# Recognition of a DUF5615 protein by a nanobody

The target was a DUF5615 domain-containing protein from a Flavobacteriales bacterium, possibly one domain of a longer chain.

Target sequence: MKFLIDENLSDKLAAHLDADHPGTQHVKHLRLAAQPDAQLWELARQDGFVILTQDDDFVELSALHGAPPKVVHLAMGNHTTPEWLGIIRANAPAIASFAADPDARLLVLR

Its site spanned helices, loops and part of a strand, mixing leucines and a phenylalanine with glutamines and charged side chains. The binder was a nanobody of 113 residues.

Starting sequence: QVQLQESGGGLVQAGGSLRLSCAASGNLSSLGWVGWYRQAPGKEREFVAAISSDGTTMYADSVKGRFTISRDNAKNTVYLQMNSLKPEDTAVYYCASISLGYWGQGTQVTVSS

Folding the sequences together gives this model.
């Protein structure tokens, strides 16, 4: 799986995650940070991204539309890039099971 | 492996129109979202417009209402119709797959006053 990383998370996180998840992209590097969340949603749906976000707007889109795309919601406050990388790596089995489950649409990490 | 080739650039007066074409060497549908970026001298590349394989479109605010992106699956081609052109639209225009990192060589658009 590959992530589309929301503008509220560091673009340096995308570079580190790309090693484990080839094709991971940050909206800033795609020059799409100014685009509405609904349009980023459709990009992720079509291009096979899992959305990685702290933003409630993508959680709301998940509730409204379901998967695809799947959403990983980081609901545990602000962290540095190394801390986020550590959290994601510590949860890698749960994220992998979530990505493989055809009925799953939203994973909340608290 | 997949090649994107732009054509249709040129010199046009302000208020004029141009249509850019982006021909894909392979199956256009396999590229997902395909679109246009532009880069003026001394500026960063900026997003212009994109279209998905099912015809959903996305536009930068600076071109909404003036530019129209479309696709022809039979010809493996994406088009950018540019109307009401302004000197600020002067740039090299690149066709790209949004997520796969395939880029064309670019085509120059110059809008004179």
């Amino acid at each position: 799986m590959k992530f589309l990383i929301d503008e509220n998370l560091s673009d340096k996180l995308a570079a580190h995650l790309d090693a484990d998840h080839p094709g991971t992209q940050h909206v800033k590097h795609l020059r799409l940070a100014a685009q509405p969340d609904a349009q980023l949603w459709e990009l992720a749906r079509q291009d096979g991204f899992v959305i990685l976000t702290q933003d409630d707007d993508f959680v709301e889109l998940s509730a409204l539309h379901g998967a695809p795309p799947k959403v990983v919601h980081l609901a545990m406050g602000n962290h540095t890039t190394p801390e986020w990388l550590g959290i994601i790596r510590a949860n890698a089995p749960a994220i992998a099971s979530f990505a493989a489950d055809p009925d799953a649409r939203l994973l909340v990490l608290r | 492996q997949v090649q994107l080739q732009e054509s249709g650039g040129g010199l046009v007066q302000a208020g004029g129109s141009l249509r850019l074409s982006c021909a894909a060497s392979g199956n256009l549908s396999s590229l997902g979202w395909v679109g246009w970026y532009r880069q003026a001298p001394g500026k960063e590349r900026e997003f212009v417009a994109a279209i998905s394989s099912d015809g959903t479109t996305m536009y930068a605010d600076s071109v909404k209402g003036r530019f129209t992106i479309s696709r022809d699956n039979a010809k493996n081609t994406v088009y950018l119709q540019m109307n009401s052109l302004k000197p600020e639209d002067t740039a090299v225009y690149y066709c790209a797959s949004i997520s796969l990192g395939y880029w064309g060589q670019g085509t120059q658009v110059t809008v004179s006053s």

Numbering runs sequentially along each chain, not by an antibody scheme. At the outset, the binder's CDR loops met target E42, L43, R45, Q46, D47 and F49, with CDR2 also reaching Q35 and Q39. Its framework lay against target L30, R31, L32 and Q35.

Every structure and binding outcome here came from computation, not experiment. Each mutant was made from, and compared with, the best design so far, called the incumbent.

## W33→F

According to the model, W33→F greatly weakened the interface. In CDR1, the tryptophan had rested against target E42, L43, Q46 and D47 and donated a hydrogen bond to the E42 backbone. Phenylalanine offers a smaller ring and no donor, which may explain why the mutant could not be placed reliably. The starting design remained the incumbent.

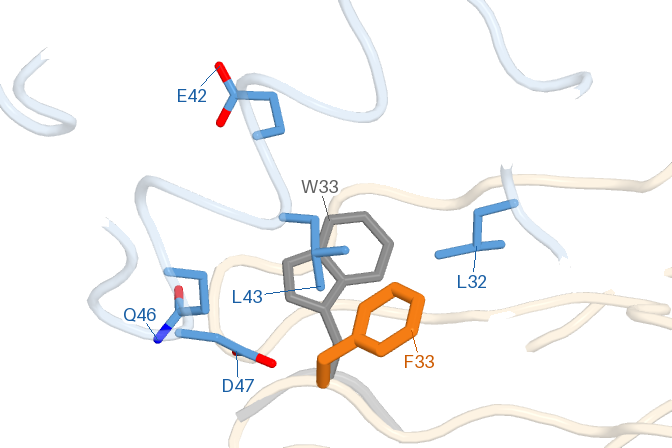
W33→F laid onto the earlier pose, with the old side chain gray, the new one orange, and target L32, E42, L43, Q46 and D47 blue. Dashes in these pictures mark polar contacts in a single prediction; the description keeps to bonds found in a majority of the models.

## G32→P

The predicted outcome of G32→P was a large loss of binding. This CDR1 glycine had only grazed target Q46 and D47, yet no dependable complex emerged with proline. The cause may have lain in the backbone, since glycine permits conformations that proline's ring forbids. Glycine was kept.

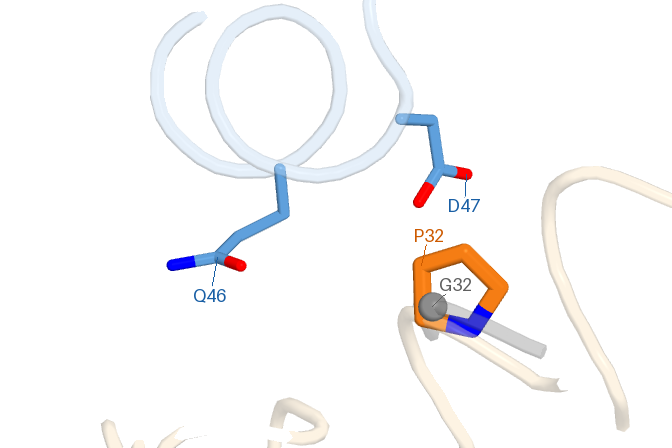
G32→P beside target Q46 and D47.

## M58→R

The M58→R mutant's modelled grip was far looser than the incumbent's. The CDR2 methionine had lain against target Q35 and Q39, whereas the mutant's position on the target was uncertain. Arginine's longer, charged side chain was probably hard to accommodate on this uncharged patch, and the mutation was dropped.

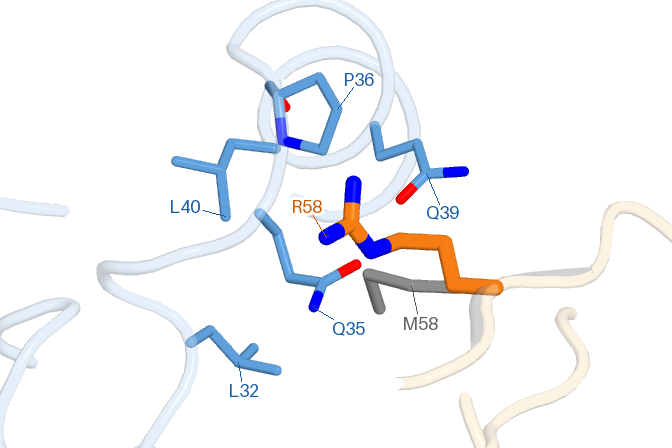
M58→R laid onto the earlier pose, among target L32, Q35, P36, Q39 and L40.

## S52→A

Carrying S52→A, the binder was expected to attach less firmly. Serine, in CDR2, had scarcely reached target Q46, while alanine packed against it. Closer contact thus brought no benefit, perhaps because a nonpolar methyl group was a poor neighbor for the glutamine's amide. Serine stayed.

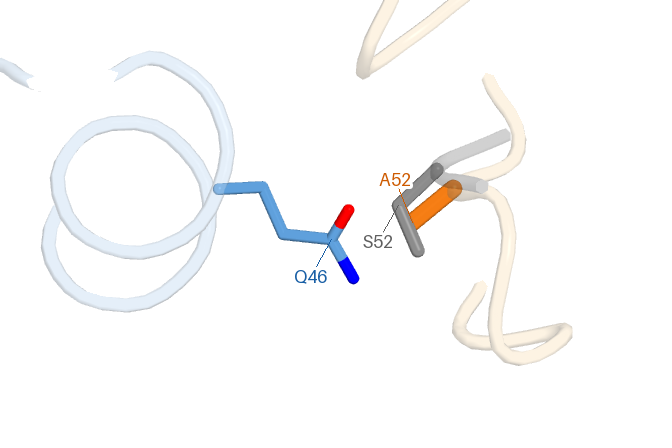
S52→A next to target Q46.

## I98→N

The model indicated that I98→N severely weakened the interface. The CDR3 isoleucine had made a hydrophobic contact with target L43, and asparagine gave no trustworthy arrangement. An amide pressed against leucine would presumably lose water without gaining a hydrogen-bond partner. The incumbent stood.

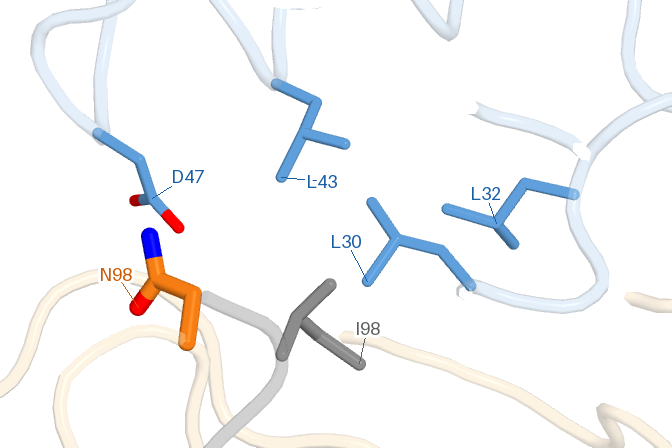
I98→N superimposed on the earlier pose, with target L30, L32, L43 and D47.

## M58→L

The computed result of M58→L was a steep loss of binding. Leucine preserved the hydrophobic character of this CDR2 position, but the fit against target Q35 and Q39 gave way to an ill-defined complex. Shape therefore seemed to matter, as branched leucine cannot follow the path of a slender methionine. The mutation was discarded.

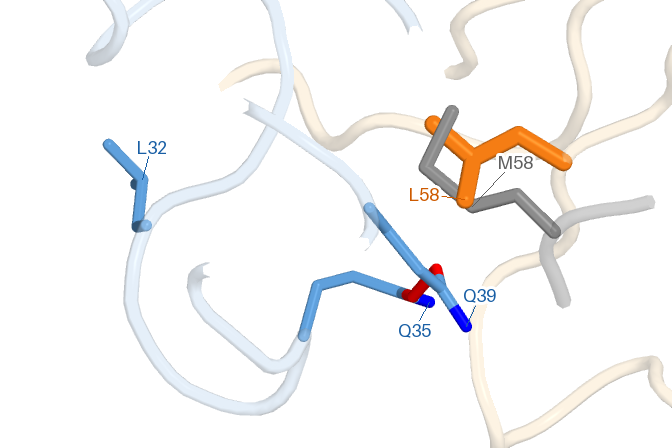
M58→L near target L32, Q35 and Q39.

## S99→Y

The S99→Y mutant's predicted hold was much looser than before. In CDR3, serine had formed a hydrogen bond with target D47 while nestling against D47 and F49. Tyrosine carries its hydroxyl much farther out, on a ring that probably did not fit. No convincing binding mode was found, and serine was retained.

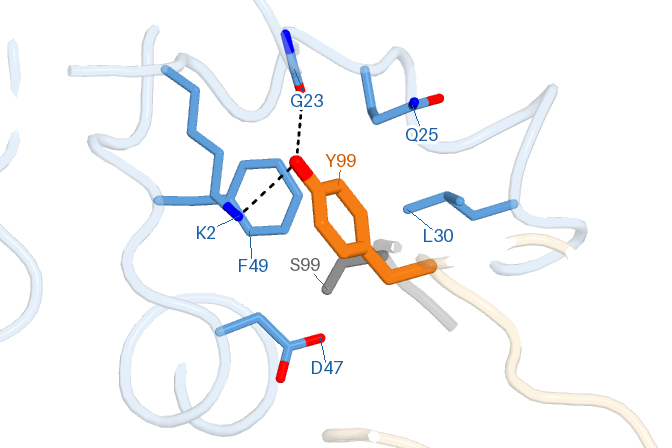
S99→Y with target K2, G23, Q25, L30, D47 and F49.

## G32→Q

With G32→Q, the binder was predicted to attach far less firmly. Glycine's glancing contact with target Q46 and D47 did not explain the loss, and the mutant had no reliable placement. Since flexible glutamine fared badly as well as rigid proline, CDR1 may have needed glycine's small size or backbone freedom. The incumbent was unchanged.

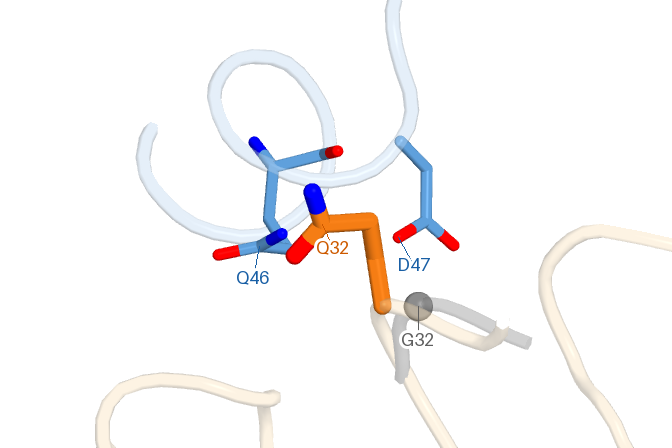
G32→Q laid onto the earlier pose, beside target Q46 and D47.

## S53→V

In the model, S53→V greatly strengthened the interface. The CDR2 serine had been hydrogen-bonded to target Q46, whereas valine merely brushed it, so the residue's own contacts did not explain the gain. The β-branched side chain may have steadied the loop, in which binder D54 now formed a hydrogen bond to target Q46. This mutant became the incumbent.

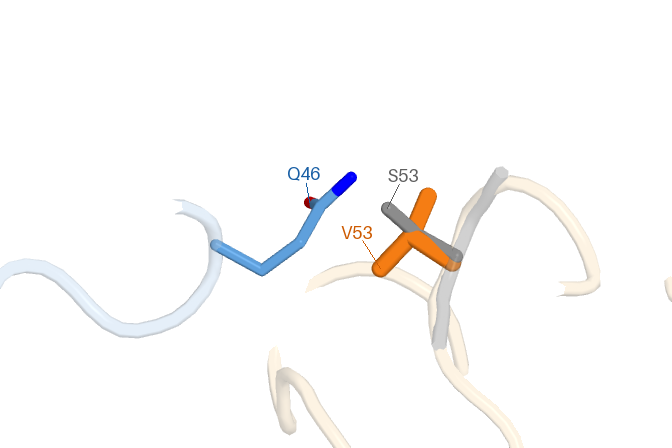
S53→V alongside target Q46.

## S99→L

The predicted outcome of S99→L, added to the V53 design, was a major loss of binding. Leucine could not replace the CDR3 serine's hydrogen bond to target D47. Although it might in principle suit target F49, the complex became uncertain, suggesting that bulk or the missing hydroxyl outweighed any hydrophobic benefit. It was not carried forward.

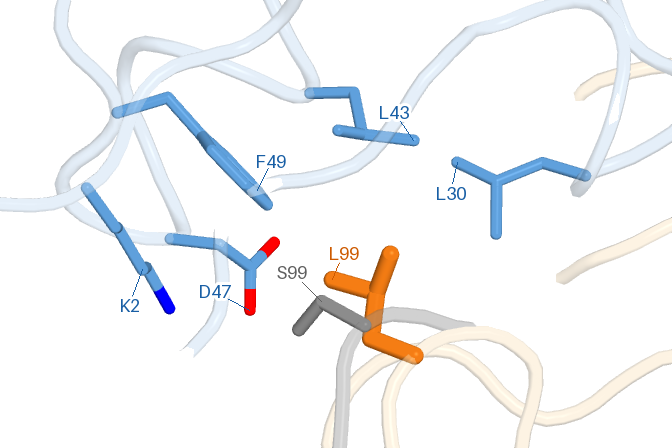
S99→L among target K2, L30, L43, D47 and F49.

## V53→Y

The V53→Y mutant's computed grip was far looser than the incumbent's. Tyrosine, like valine, only skimmed target Q46, leaving the difference unexplained by contacts. A compact branched residue may have supported the shape of CDR2 better than a large aromatic one. Valine was kept.

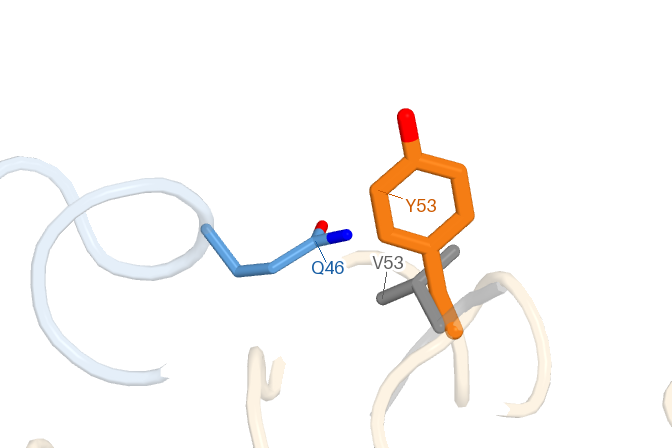
V53→Y next to target Q46.

## D54→M

Bearing D54→M, the binder was expected to hold on much less firmly. The CDR2 aspartate had formed a salt bridge with target R45 and a hydrogen bond with Q46. Neutral methionine is no substitute for a carboxylate in these roles, a likely reason that no well-defined complex appeared. Aspartate remained.

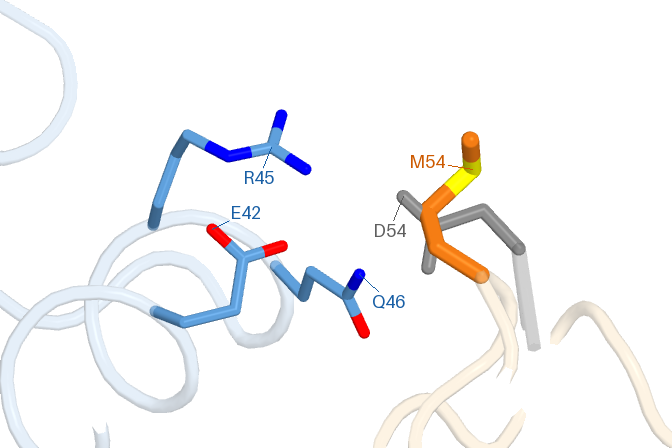
D54→M with target E42, R45 and Q46.

## M58→K

The model judged that M58→K sharply weakened the interface. Lysine is unbranched and flexible like the methionine that had met target Q35 and Q39, yet the mutant could not be positioned with confidence. Flexibility alone seemed insufficient in this part of CDR2, possibly because the terminal charge was costly to bury. The mutation was set aside.

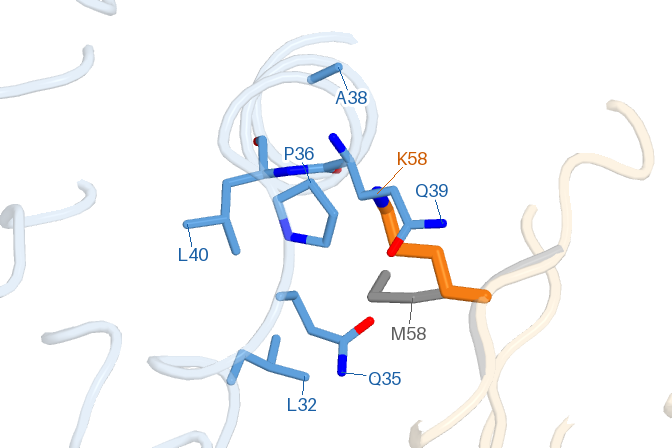
M58→K superimposed on the earlier pose, with target L32, Q35, P36, A38, Q39 and L40.

## I98→Y

The computed consequence of I98→Y was a large loss of binding. Isoleucine's contact with target L43 was exchanged for an unresolved binding mode. Tyrosine has ample nonpolar surface, so this result and that of asparagine together suggested that the CDR3 position needed a compact aliphatic shape. Isoleucine stayed.

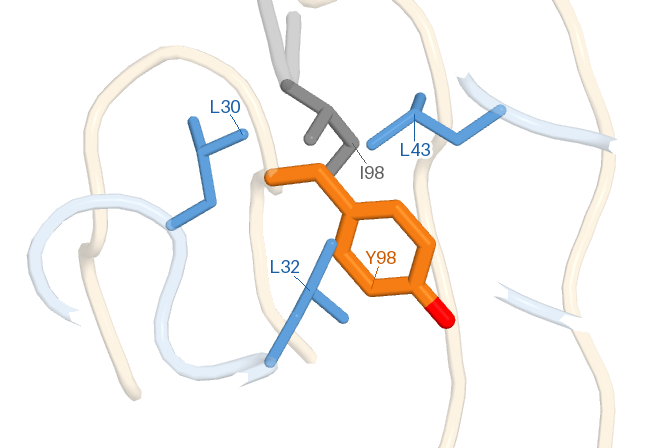
I98→Y near target L30, L32 and L43.

## M58→Y

The M58→Y mutant's predicted grip was much looser than before. A broad, rigid ring replaced the pliable CDR2 side chain beside target Q35 and Q39, and no dependable structure resulted. Taken with arginine, leucine and lysine, this pointed to a need for a side chain both slender and neutral. Methionine was retained.

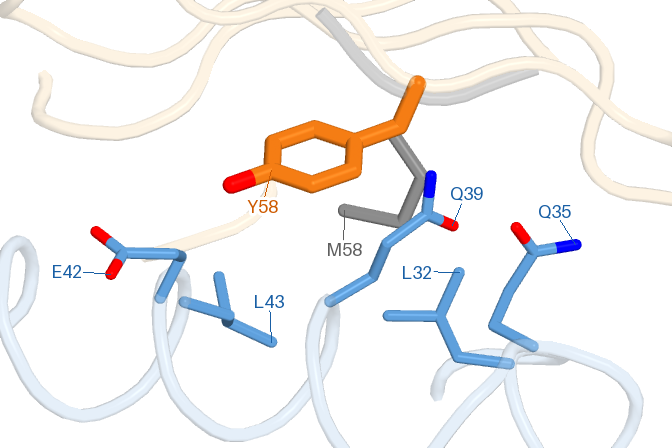
M58→Y laid onto the earlier pose, among target L32, Q35, Q39, E42 and L43.

## W33→L

Carrying W33→L, the binder was modelled as attaching far less firmly. The incumbent's CDR1 tryptophan had covered target E42, L43, Q46 and D47, with its backbone hydrogen-bonded to D47. Leucine, like phenylalanine, left the placement in doubt, probably because neither could span that surface as the indole did. The incumbent stood.

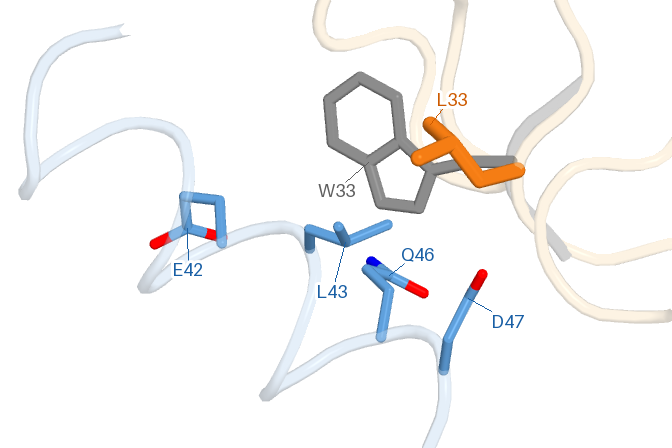
W33→L overlaid on the earlier pose, with target E42, L43, Q46 and D47.

## S99→N

By the model's account, S99→N greatly weakened the interface. Asparagine can donate hydrogen bonds, but it yielded no credible counterpart to the CDR3 serine's fit against target D47 and F49. Tyrosine, leucine and asparagine are all larger than serine, making limited space the simplest common explanation. Serine was kept.

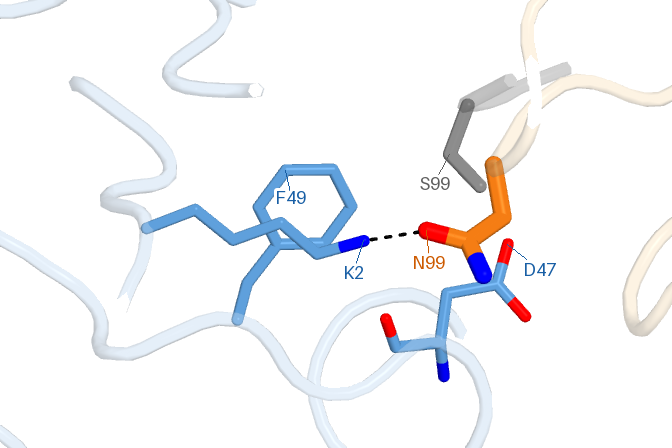
S99→N beside target K2, D47 and F49.

## S52→G

The predicted outcome of S52→G was a gain in binding. Glycine had as little contact with target Q46 as serine, but binder W33 and the backbone of V53 both gained hydrogen bonds to that glutamine. Removing the CDR2 side chain may have let the loops settle around it, apparently outweighing a new like-charge approach of binder D54 to target E42. The S52→G/S53→V design became the incumbent.

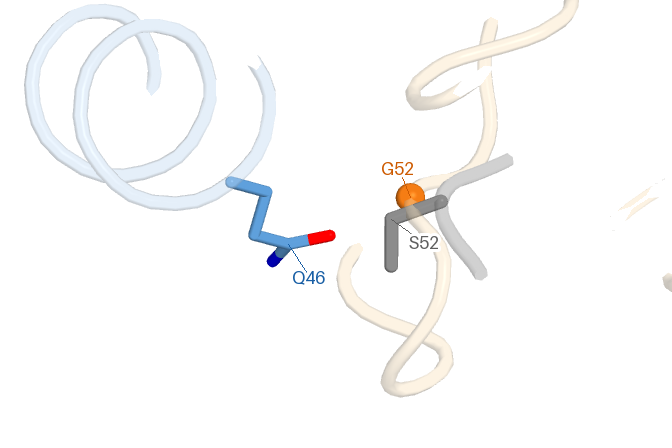
S52→G alongside target Q46.

## G52→A

The G52→A mutant's modelled grip was looser than the incumbent's. Alanine again pressed on target Q46, and the new hydrogen bonds from binder W33 and V53 disappeared. Binder D54 was no longer close to target E42, but that relief evidently did not compensate. The methyl group probably disturbed the polar contacts around the glutamine, and glycine stayed.

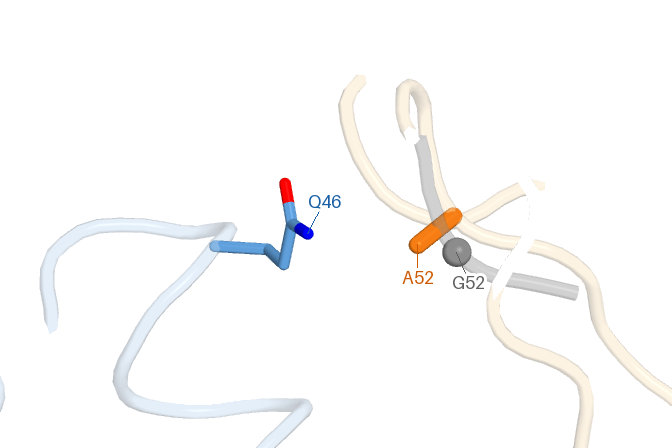
G52→A next to target Q46.

## The resulting design

The best design overall carried S52→G/S53→V. It was predicted to bind far better than the starting nanobody, and its interface was modelled with confidence.

Final sequence: QVQLQESGGGLVQAGGSLRLSCAASGNLSSLGWVGWYRQAPGKEREFVAAIGVDGTTMYADSVKGRFTISRDNAKNTVYLQMNSLKPEDTAVYYCASISLGYWGQGTQVTVSS

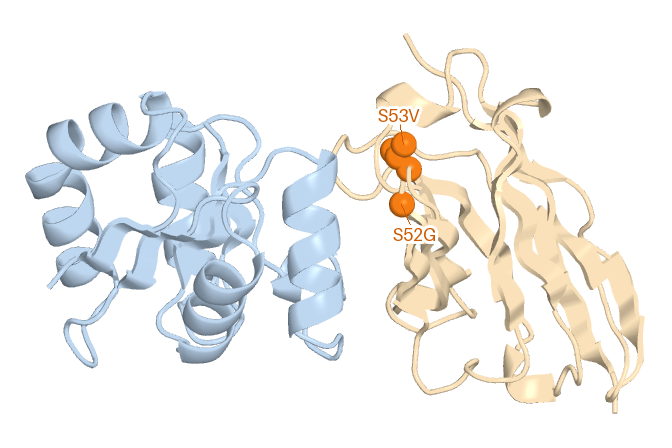
The whole final complex, with the target pale blue, the binder pale orange, and the S52→G/S53→V positions as orange spheres.

## What the target wanted from a binder

The predictions favored tryptophan at binder position 33, spanning target E42, L43, Q46 and D47. They favored slender, neutral methionine at 58, against target L32, Q35 and Q39, and aliphatic isoleucine at 98, against target L30 and L43. The preferred polar partners were a small serine at 99 for target D47 and an aspartate at 54 for target R45 and Q46.

Positions with little side-chain contact also mattered. Around target Q46, the model preferred glycine at binder positions 32 and 52 and valine at 53, probably for the loop shapes they allowed.

Other modelled contacts went untested by mutation. Binder Y37 and F47 covered target L30, R31, L32 and Q35, and binder E44 formed a salt bridge with target R31. The backbones of binder T57 and Y59 hydrogen-bonded to target Q39 and Q35, respectively.

In the binder, the predictions argued against shrinking W33, enlarging G32 or S99, and replacing D54 with a nonpolar residue. They also disfavored alanine at 52, tyrosine at 53, an amide or aromatic ring at 98, and positive charge, branching or a ring at 58.